The starting design is a 124-residue nanobody modelled against a DUF7718 domain-containing protein from Candidatus Hakubella thermalkaliphila. Its CDR2 loop lies along a target strand and the loop that follows, while CDR1 and CDR3 rest mainly on a helical surface.

Target: MPTQEKWTNRLTHQDRIEVRITKRGKEVLHFSVQYLAEMAGDWKPIMRYDTAHGGPHMDISRPDGTAERRWLKISDPGVALNYAISDIQERWESYRAEYERGRRLK

Starting nanobody: QVQLQQSGGGLVQAGGSLRLSCAASGRTSSIFAMGWFRQAPGKEREFVGGIRIGFEGTTYADSVRGRFTISRDDAKATVYLQMNSLKPEDTAVYYCATASRYSDSWSPSNFDIWGQGTQVTVSS

Structure prediction before any mutation:
Amino acid sequence: MPTQEKWTNRLTHQDRIEVRITKRGKEVLHFSVQYLAEMAGDWKPIMRYDTAHGGPHMDISRPDGTAERRWLKISDPGVALNYAISDIQERWESYRAEYERGRRLK
Amino acid sequence: QVQLQQSGGGLVQAGGSLRLSCAASGRTSSIFAMGWFRQAPGKEREFVGGIRIGFEGTTYADSVRGRFTISRDDAKATVYLQMNSLKPEDTAVYYCATASRYSDSWSPSNFDIWGQGTQVTVSS
């Protein structure tokens, strides 16, 4: 039977990663890894990796309510999960900065 | 740190083809995107095309779409620019560049490390 795991990793007091994983034994079937940032007293979803809609992909949120989807070349969910966590841990500041830049340009 | 080495370029007649290469070395795992840019005399450096490492798809400037193709050899950390149906207005110094951080835009200001440049001259 598949099991589900959920956990949160705080990057700073204003930045966190939320992870949801569906497994069968040690095999990753599905995941969602979301980076959220607190801005002006509200937690904003900045970007997310997940396996919905037919495979691993990244959705990047914009302040105007739109989002852009980019498909990973990685097809194995377990490999994609590790990639997603590492990417956010390394690059969350730039994801946040780009989102904030979009707010200033309006 | 990342180092970029470009190769290819030169003189070719209009309608001809050239293939440029950009080999990355050093901390290549930090590369998020690789792009090709060009600068003609008296003009601003402009985007030609690019790829985000690990993601599907390539992006091209309208002026080269359908004529230029970007490909990548994952094993060699090398990106290629195949330029077909070359026109005199394609004459420029071509640069490859890498970005280690995310950005929505292909502006030159978002790229951290630049190759040395290679001259492409297209005669009529």

Residues are numbered sequentially along each chain, not by an antibody scheme. Every structure and outcome here comes from computer prediction, with nothing measured in a lab. Each mutant is built on, and compared with, the best design so far, called the parent.

## Mutant 1: S29F/I53V

Binder S29 in CDR1 only grazes target R91, and I53 in CDR2 brushes target Y83. Where S29F/I53V is made, predicted affinity falls sharply. No reliable pose emerges, and such faint original contacts do not explain why.

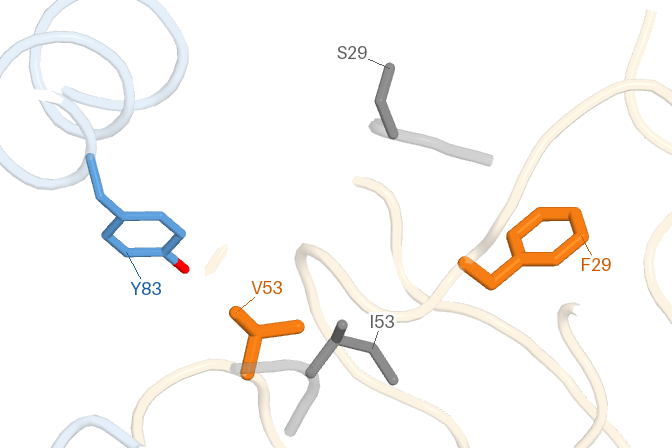
S29F/I53V on the parent's pose near target Y83, with old side chains gray, new ones orange and target residues blue. The close-ups each come from a single predicted structure, whose polar contacts are dashed; the discussion ignores those that don't recur across predictions.

## Mutant 2: F55L/S100F

Binder F55 nestles among target Y49, M58, R70 and L72, while S100 in CDR3 has a backbone hydrogen bond to target R91. In terms of predicted binding, F55L/S100F is a long step backward. The nanobody cannot be placed confidently. Leucine may underfill its site, or the new phenylalanine may crowd the helix.

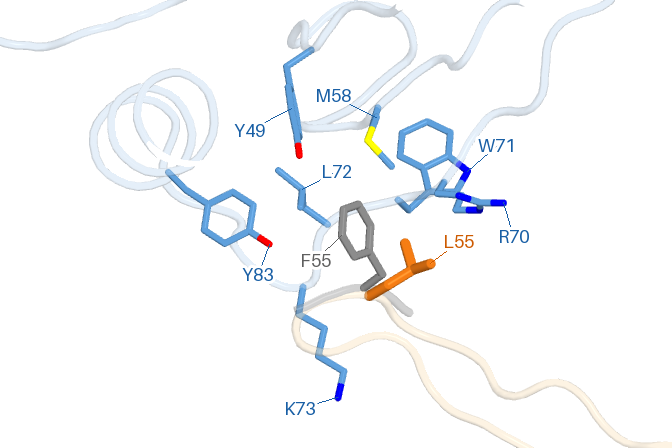
F55L on the parent's pose, among target Y49, M58, R70 and L72.

## Mutant 3: R52V/E56G

Binder R52 lies against target R70 despite their shared positive charge. Binder E56 pairs its backbone with target W71 and touches K73. Introducing R52V/E56G greatly lowers predicted affinity, leaving no dependable pose. Glycine may make the paired backbone too flexible, though valine could also contribute.

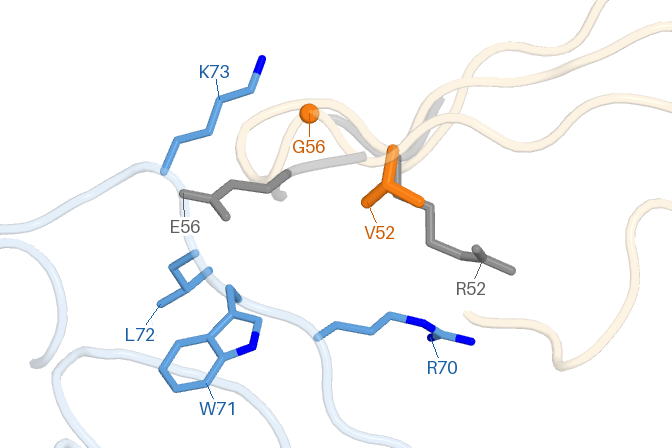
R52V/E56G on the parent's pose, beside target R70, W71 and K73.

## Mutant 4: I31L/F32P/S103G

Binder F32 rests on target R91, which I31 just reaches, and binder S103 grazes target E98. It seems that I31L/F32P/S103G is very unfavorable to modelled binding. P32 hardly meets R91. Although binder S30 gains a hydrogen bond to target E90, CDR3 loses its backbone hydrogen bonds to target R91 and S94, suggesting that the loops have shifted.

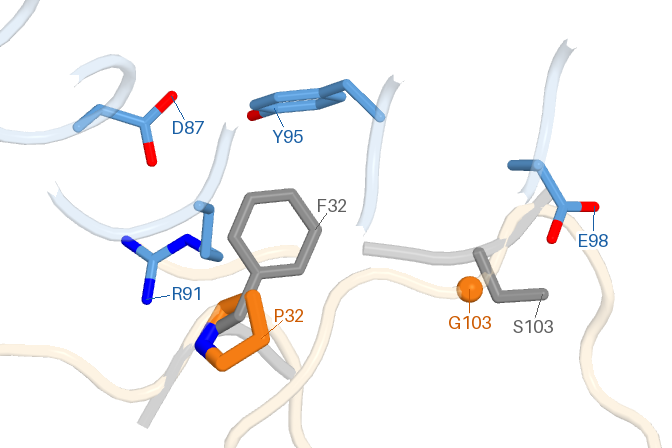
F32P/S103G with target D87, R91, Y95 and E98.

## Mutant 5: F55I/R101T

Binder F55 occupies the patch around target M58, and binder R101 leans on target S94. Where F55I/R101T is made, computed affinity plunges. There is no trustworthy pose to inspect, but both shorter, branched side chains may fail to reach their partners.

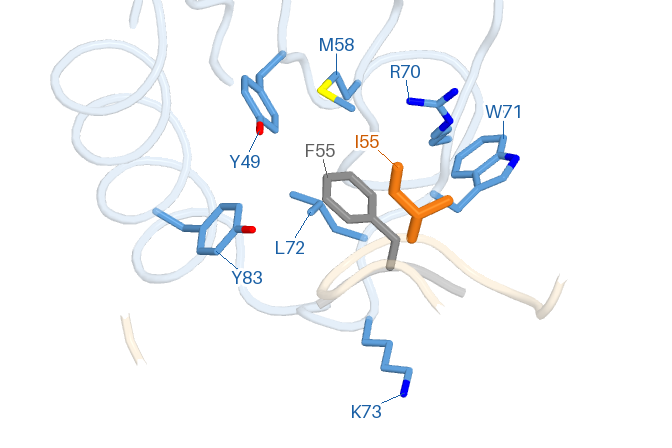
F55I on the parent's pose, among target Y49, M58, R70 and L72.

## Mutant 6: I31Y/G54S/Y102T

Binder I31 brushes target R91, and G54 pairs backbones with target K73. Binder Y102 lies against target I60, Y95 and E98, with hydrogen bonds to R70 and S94. For predicted binding, I31Y/G54S/Y102T is a major setback, and placement becomes uncertain. Losing the ring at 102 is a plausible cause, though it is not isolated here.

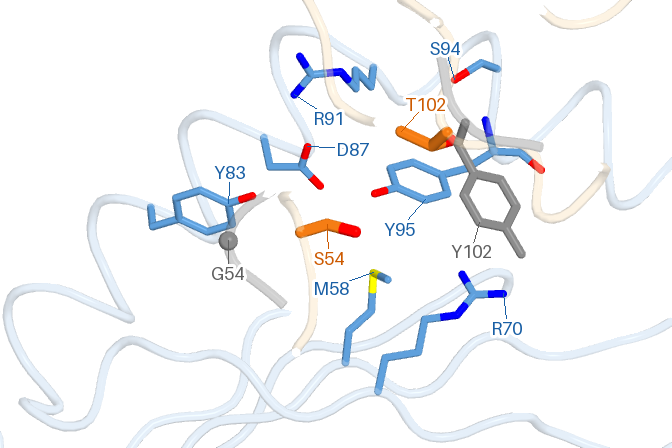
G54S/Y102T on the parent's pose, with target R70, Y83, S94 and Y95.

## Mutant 7: R101I/Y102V

Binder R101 and Y102 together cover the target helix around S94 and Y95. Introducing R101I/Y102V cuts expected affinity steeply, with no convincing pose. Both replacements are hydrophobic, so greasiness alone seems insufficient without the right size and shape.

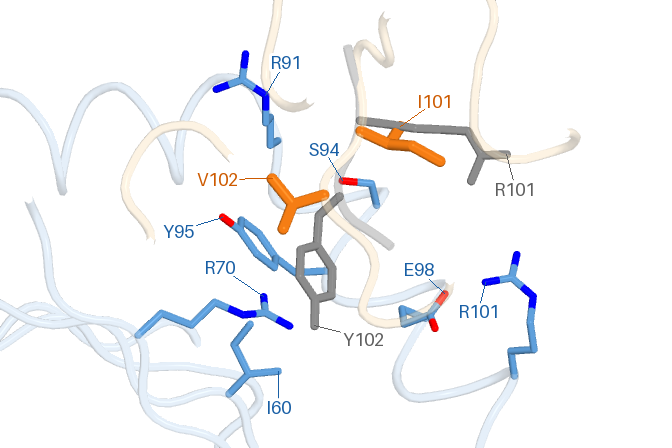
R101I/Y102V on the parent's pose, facing target I60, S94, Y95 and E98.

## Mutant 8: R52Q/I53F/S100E

Binder R52 meets target R70, I53 skims target Y83, and S100 hydrogen-bonds to target R91. R52Q/I53F/S100E appears roughly inconsequential for predicted binding, so the parent stays.

Q52 now hydrogen-bonds to R70, F53 gains a backbone hydrogen bond to Y83, and E100 keeps the one to R91. Binder D74 forms a salt bridge with target K73, while binder D104 trades its bridge to target R70 for one to target R101 and stops resting on E98. Gains and losses may cancel.

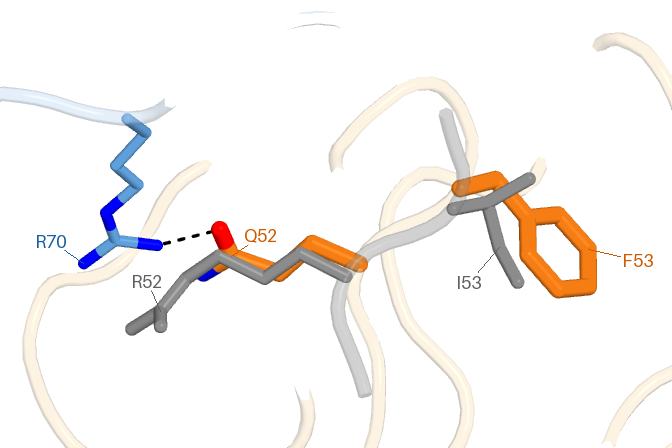
R52Q/I53F beside target R70.

## Mutant 9: R101E/Y102D

Binder R101 touches target S94, and Y102 spans target I60, Y95 and E98. Where R101E/Y102D is made, predicted affinity drops heavily and no clear pose remains. Removing the ring while putting acids near target E98 probably costs packing and adds repulsion.

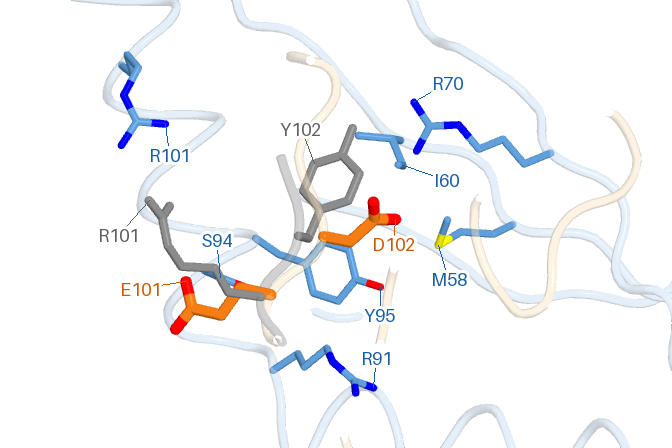
R101E/Y102D on the parent's pose, with target I60, S94 and Y95.

## Mutant 10: E56D/R101P

Binder E56 lies along target W71 and K73, and binder R101 sits on target S94. In computed binding, E56D/R101P falls far behind the parent. The pose is unresolved. Aspartate may be too short to pack well, or proline may distort CDR3.

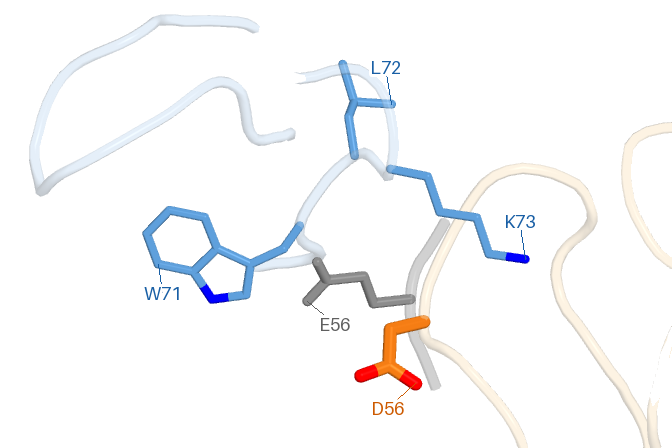
E56D on the parent's pose, alongside target W71, L72 and K73.

## Mutant 11: S103D/D104Q

Binder S103 grazes target E98. Binder D104 forms a salt bridge with target R70 and a backbone hydrogen bond to E98. Introducing S103D/D104Q strongly reduces predicted affinity. D103 bridges to target R101 but sits near the like-charged E98, while Q104 keeps only packing against E98. Moving the acid one position earlier seems to suit this mixed-charge surface poorly.

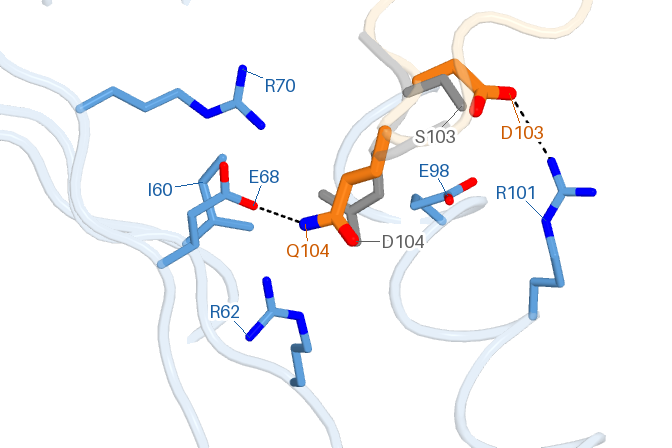
S103D/D104Q among target R62, R70, E98 and R101.

## Mutant 12: F55W/E56Q/D104K

Binder F55 and E56 hold the target strand around W71, and D104 pairs with target R70. It seems that F55W/E56Q/D104K is highly unfavorable to predicted binding. No pose is credible. Tryptophan may be too large for the site, and lysine may be repelled by nearby target arginines.

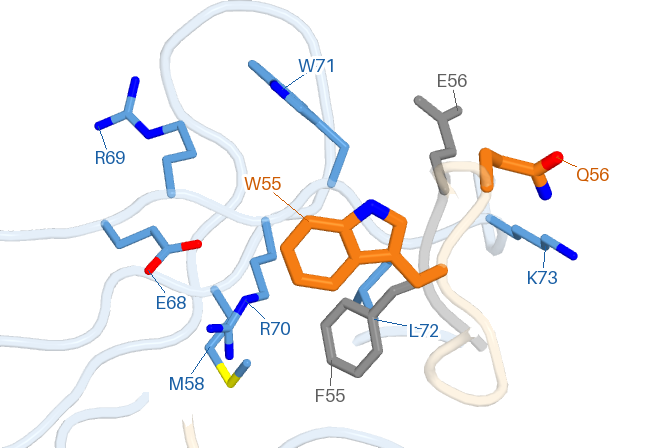
F55W/E56Q on the parent's pose, with target M58, R70, W71 and L72.

## Mutant 13: S30E/R52Y

Binder S30 has a backbone hydrogen bond to target R91, and R52 presses against target R70. Where S30E/R52Y is made, predicted affinity climbs, and this becomes the parent.

E30 keeps the hydrogen bond, and Y52 lies on R70 without the charge conflict. That relief may explain the gain, although the substitutions are not separated. Elsewhere, binder D104 switches its salt bridge from target R70 to target R101, and binder E56 loses its packing against target W71.

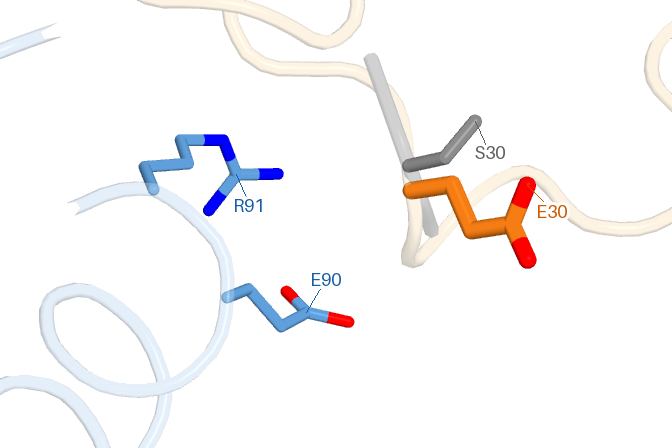
S30E next to target E90 and R91.

## Mutant 14: R101K/Y102F

Binder R101 rests on target S94. Y102 covers target I60, Y95 and E98, but in this parent has no hydrogen bond to R70. In terms of predicted binding, R101K/Y102F is neither a clear gain nor a loss, and it is not kept. K101 only skims target R91 and S94, while F102 preserves the tyrosine's contacts, suggesting that the hydroxyl is dispensable.

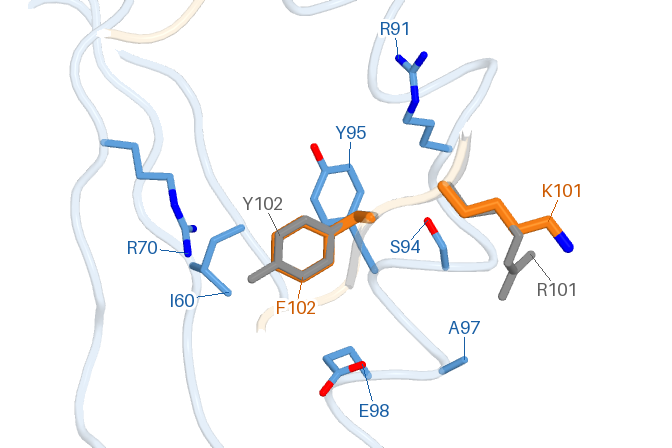
R101K/Y102F with target I60, R91, S94, Y95 and E98.

## Mutant 15: E30G/G54A

Binder E30 and G54 make backbone hydrogen bonds with target R91 and K73, respectively. Introducing E30G/G54A raises predicted affinity, and both substitutions carry forward.

Both bonds survive, and A54 now touches target Y83 as binder F55 gives up its contact there. The added methyl group may fill a small gap, while position 30 apparently needs no side chain for its bond.

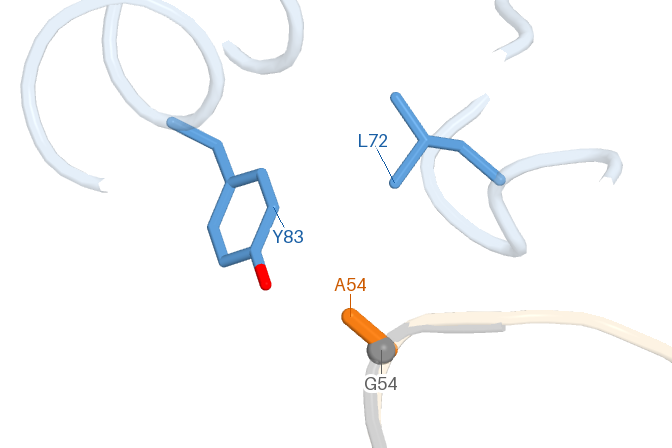
G54A near target L72 and Y83.

## Mutant 16: Y52L/Y102F/D104E

Binder Y52 lies on target R70, Y102 covers target I60, Y95 and E98, and D104 bridges to target R101. Y52L/Y102F/D104E appears favorable to modelled binding and becomes the parent.

L52 maintains contact with R70, and F102 adds packing against target S94. E104 bridges to target R62 instead and rests on E98, though its charge is close to both E68 and E98. The longer acid and a snugger ring may each help.

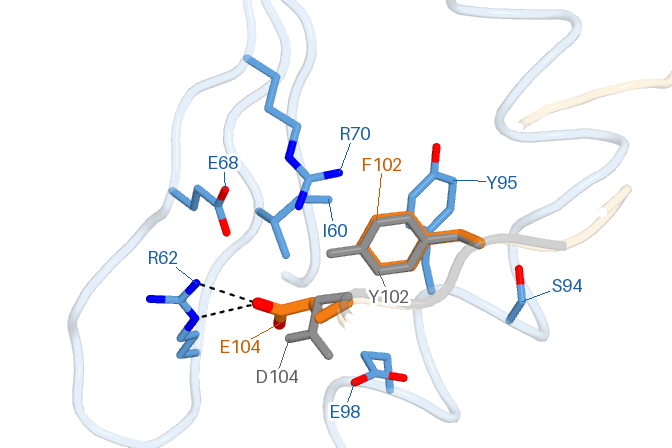
Y102F/D104E with target I60, R62, S94, Y95 and E98.

## Mutant 17: L52W/R101D/S103E

Binder L52 contacts target R70, binder R101 meets target S94, and S103 just reaches target E98. Where L52W/R101D/S103E is made, predicted affinity tumbles, with no reliable placement. More acids near E98 could be repelled, and tryptophan could crowd R70.

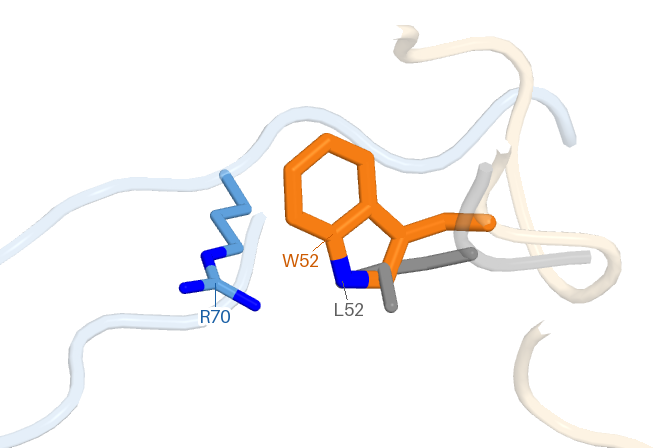
L52W on the parent's pose, beside target R70.

## Mutant 18: A54Q/F55V

Binder A54 touches target K73 and Y83, while F55 sits among target Y49, M58, R70, W71 and L72. In terms of predicted binding, A54Q/F55V is a large step backward. Q54 keeps alanine's contacts, but V55 no longer reaches Y49 or W71. Binder framework residue R72 also leaves target K73, although E56 gains a backbone hydrogen bond to target R70. An underfilled site at 55 is a likely contributor.

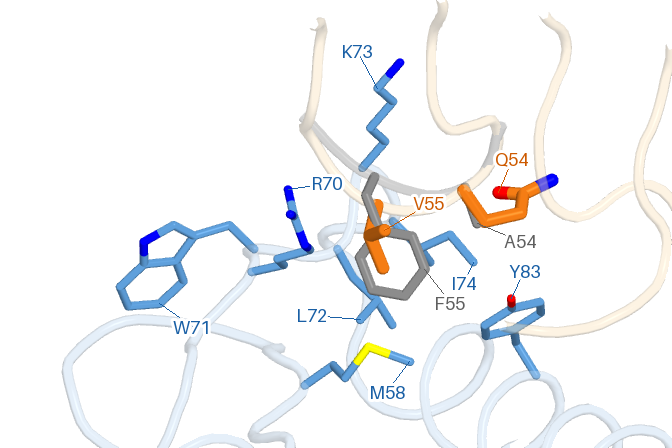
A54Q/F55V among target M58, R70, W71, L72 and Y83.

## What this target wants

The best design is mutant 16, which carries S30G/R52L/G54A/Y102F/D104E relative to the start. It is predicted to bind far better than the starting nanobody, with a confidently modelled interface.

Final nanobody: QVQLQQSGGGLVQAGGSLRLSCAASGRTSGIFAMGWFRQAPGKEREFVGGILIAFEGTTYADSVRGRFTISRDDAKATVYLQMNSLKPEDTAVYYCATASRFSESWSPSNFDIWGQGTQVTVSS

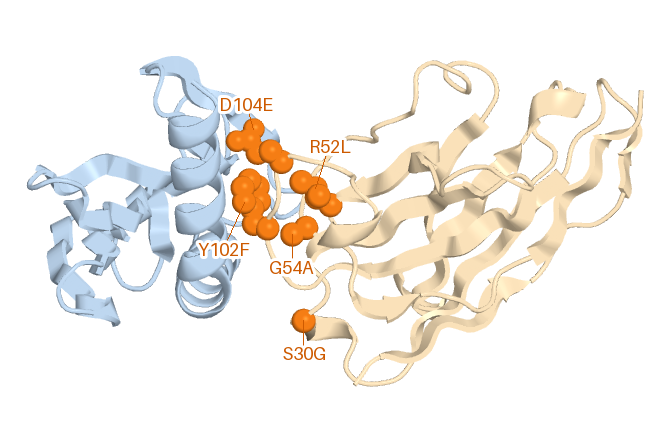
The final complex, with the target pale blue, the binder pale orange and side chains that differ from the start as orange spheres.

The predictions favor two aromatic anchors on the binder: phenylalanine at 55, against target Y49, M58 and L72, and phenylalanine or tyrosine at 102, against target I60 and Y95. Backbone hydrogen bonds support them, linking binder 54 and 56 to target K73 and W71, and binder 30 and 100 to target R91.

Around these anchors, the favored binder has an uncharged leucine or tyrosine at 52 facing target R70, a small alanine at 54, and an acid at 104, where glutamate reaches target R62. Glycine suffices at 30. It also retains F32, E56 and a long, positive side chain at 101.

The predictions argue against replacing binder F55, removing the ring at 102, putting proline at 32 or 101, or adding acids at 101 to 103 near target E98. Because every mutant combines substitutions, these preferences for individual positions remain inferences.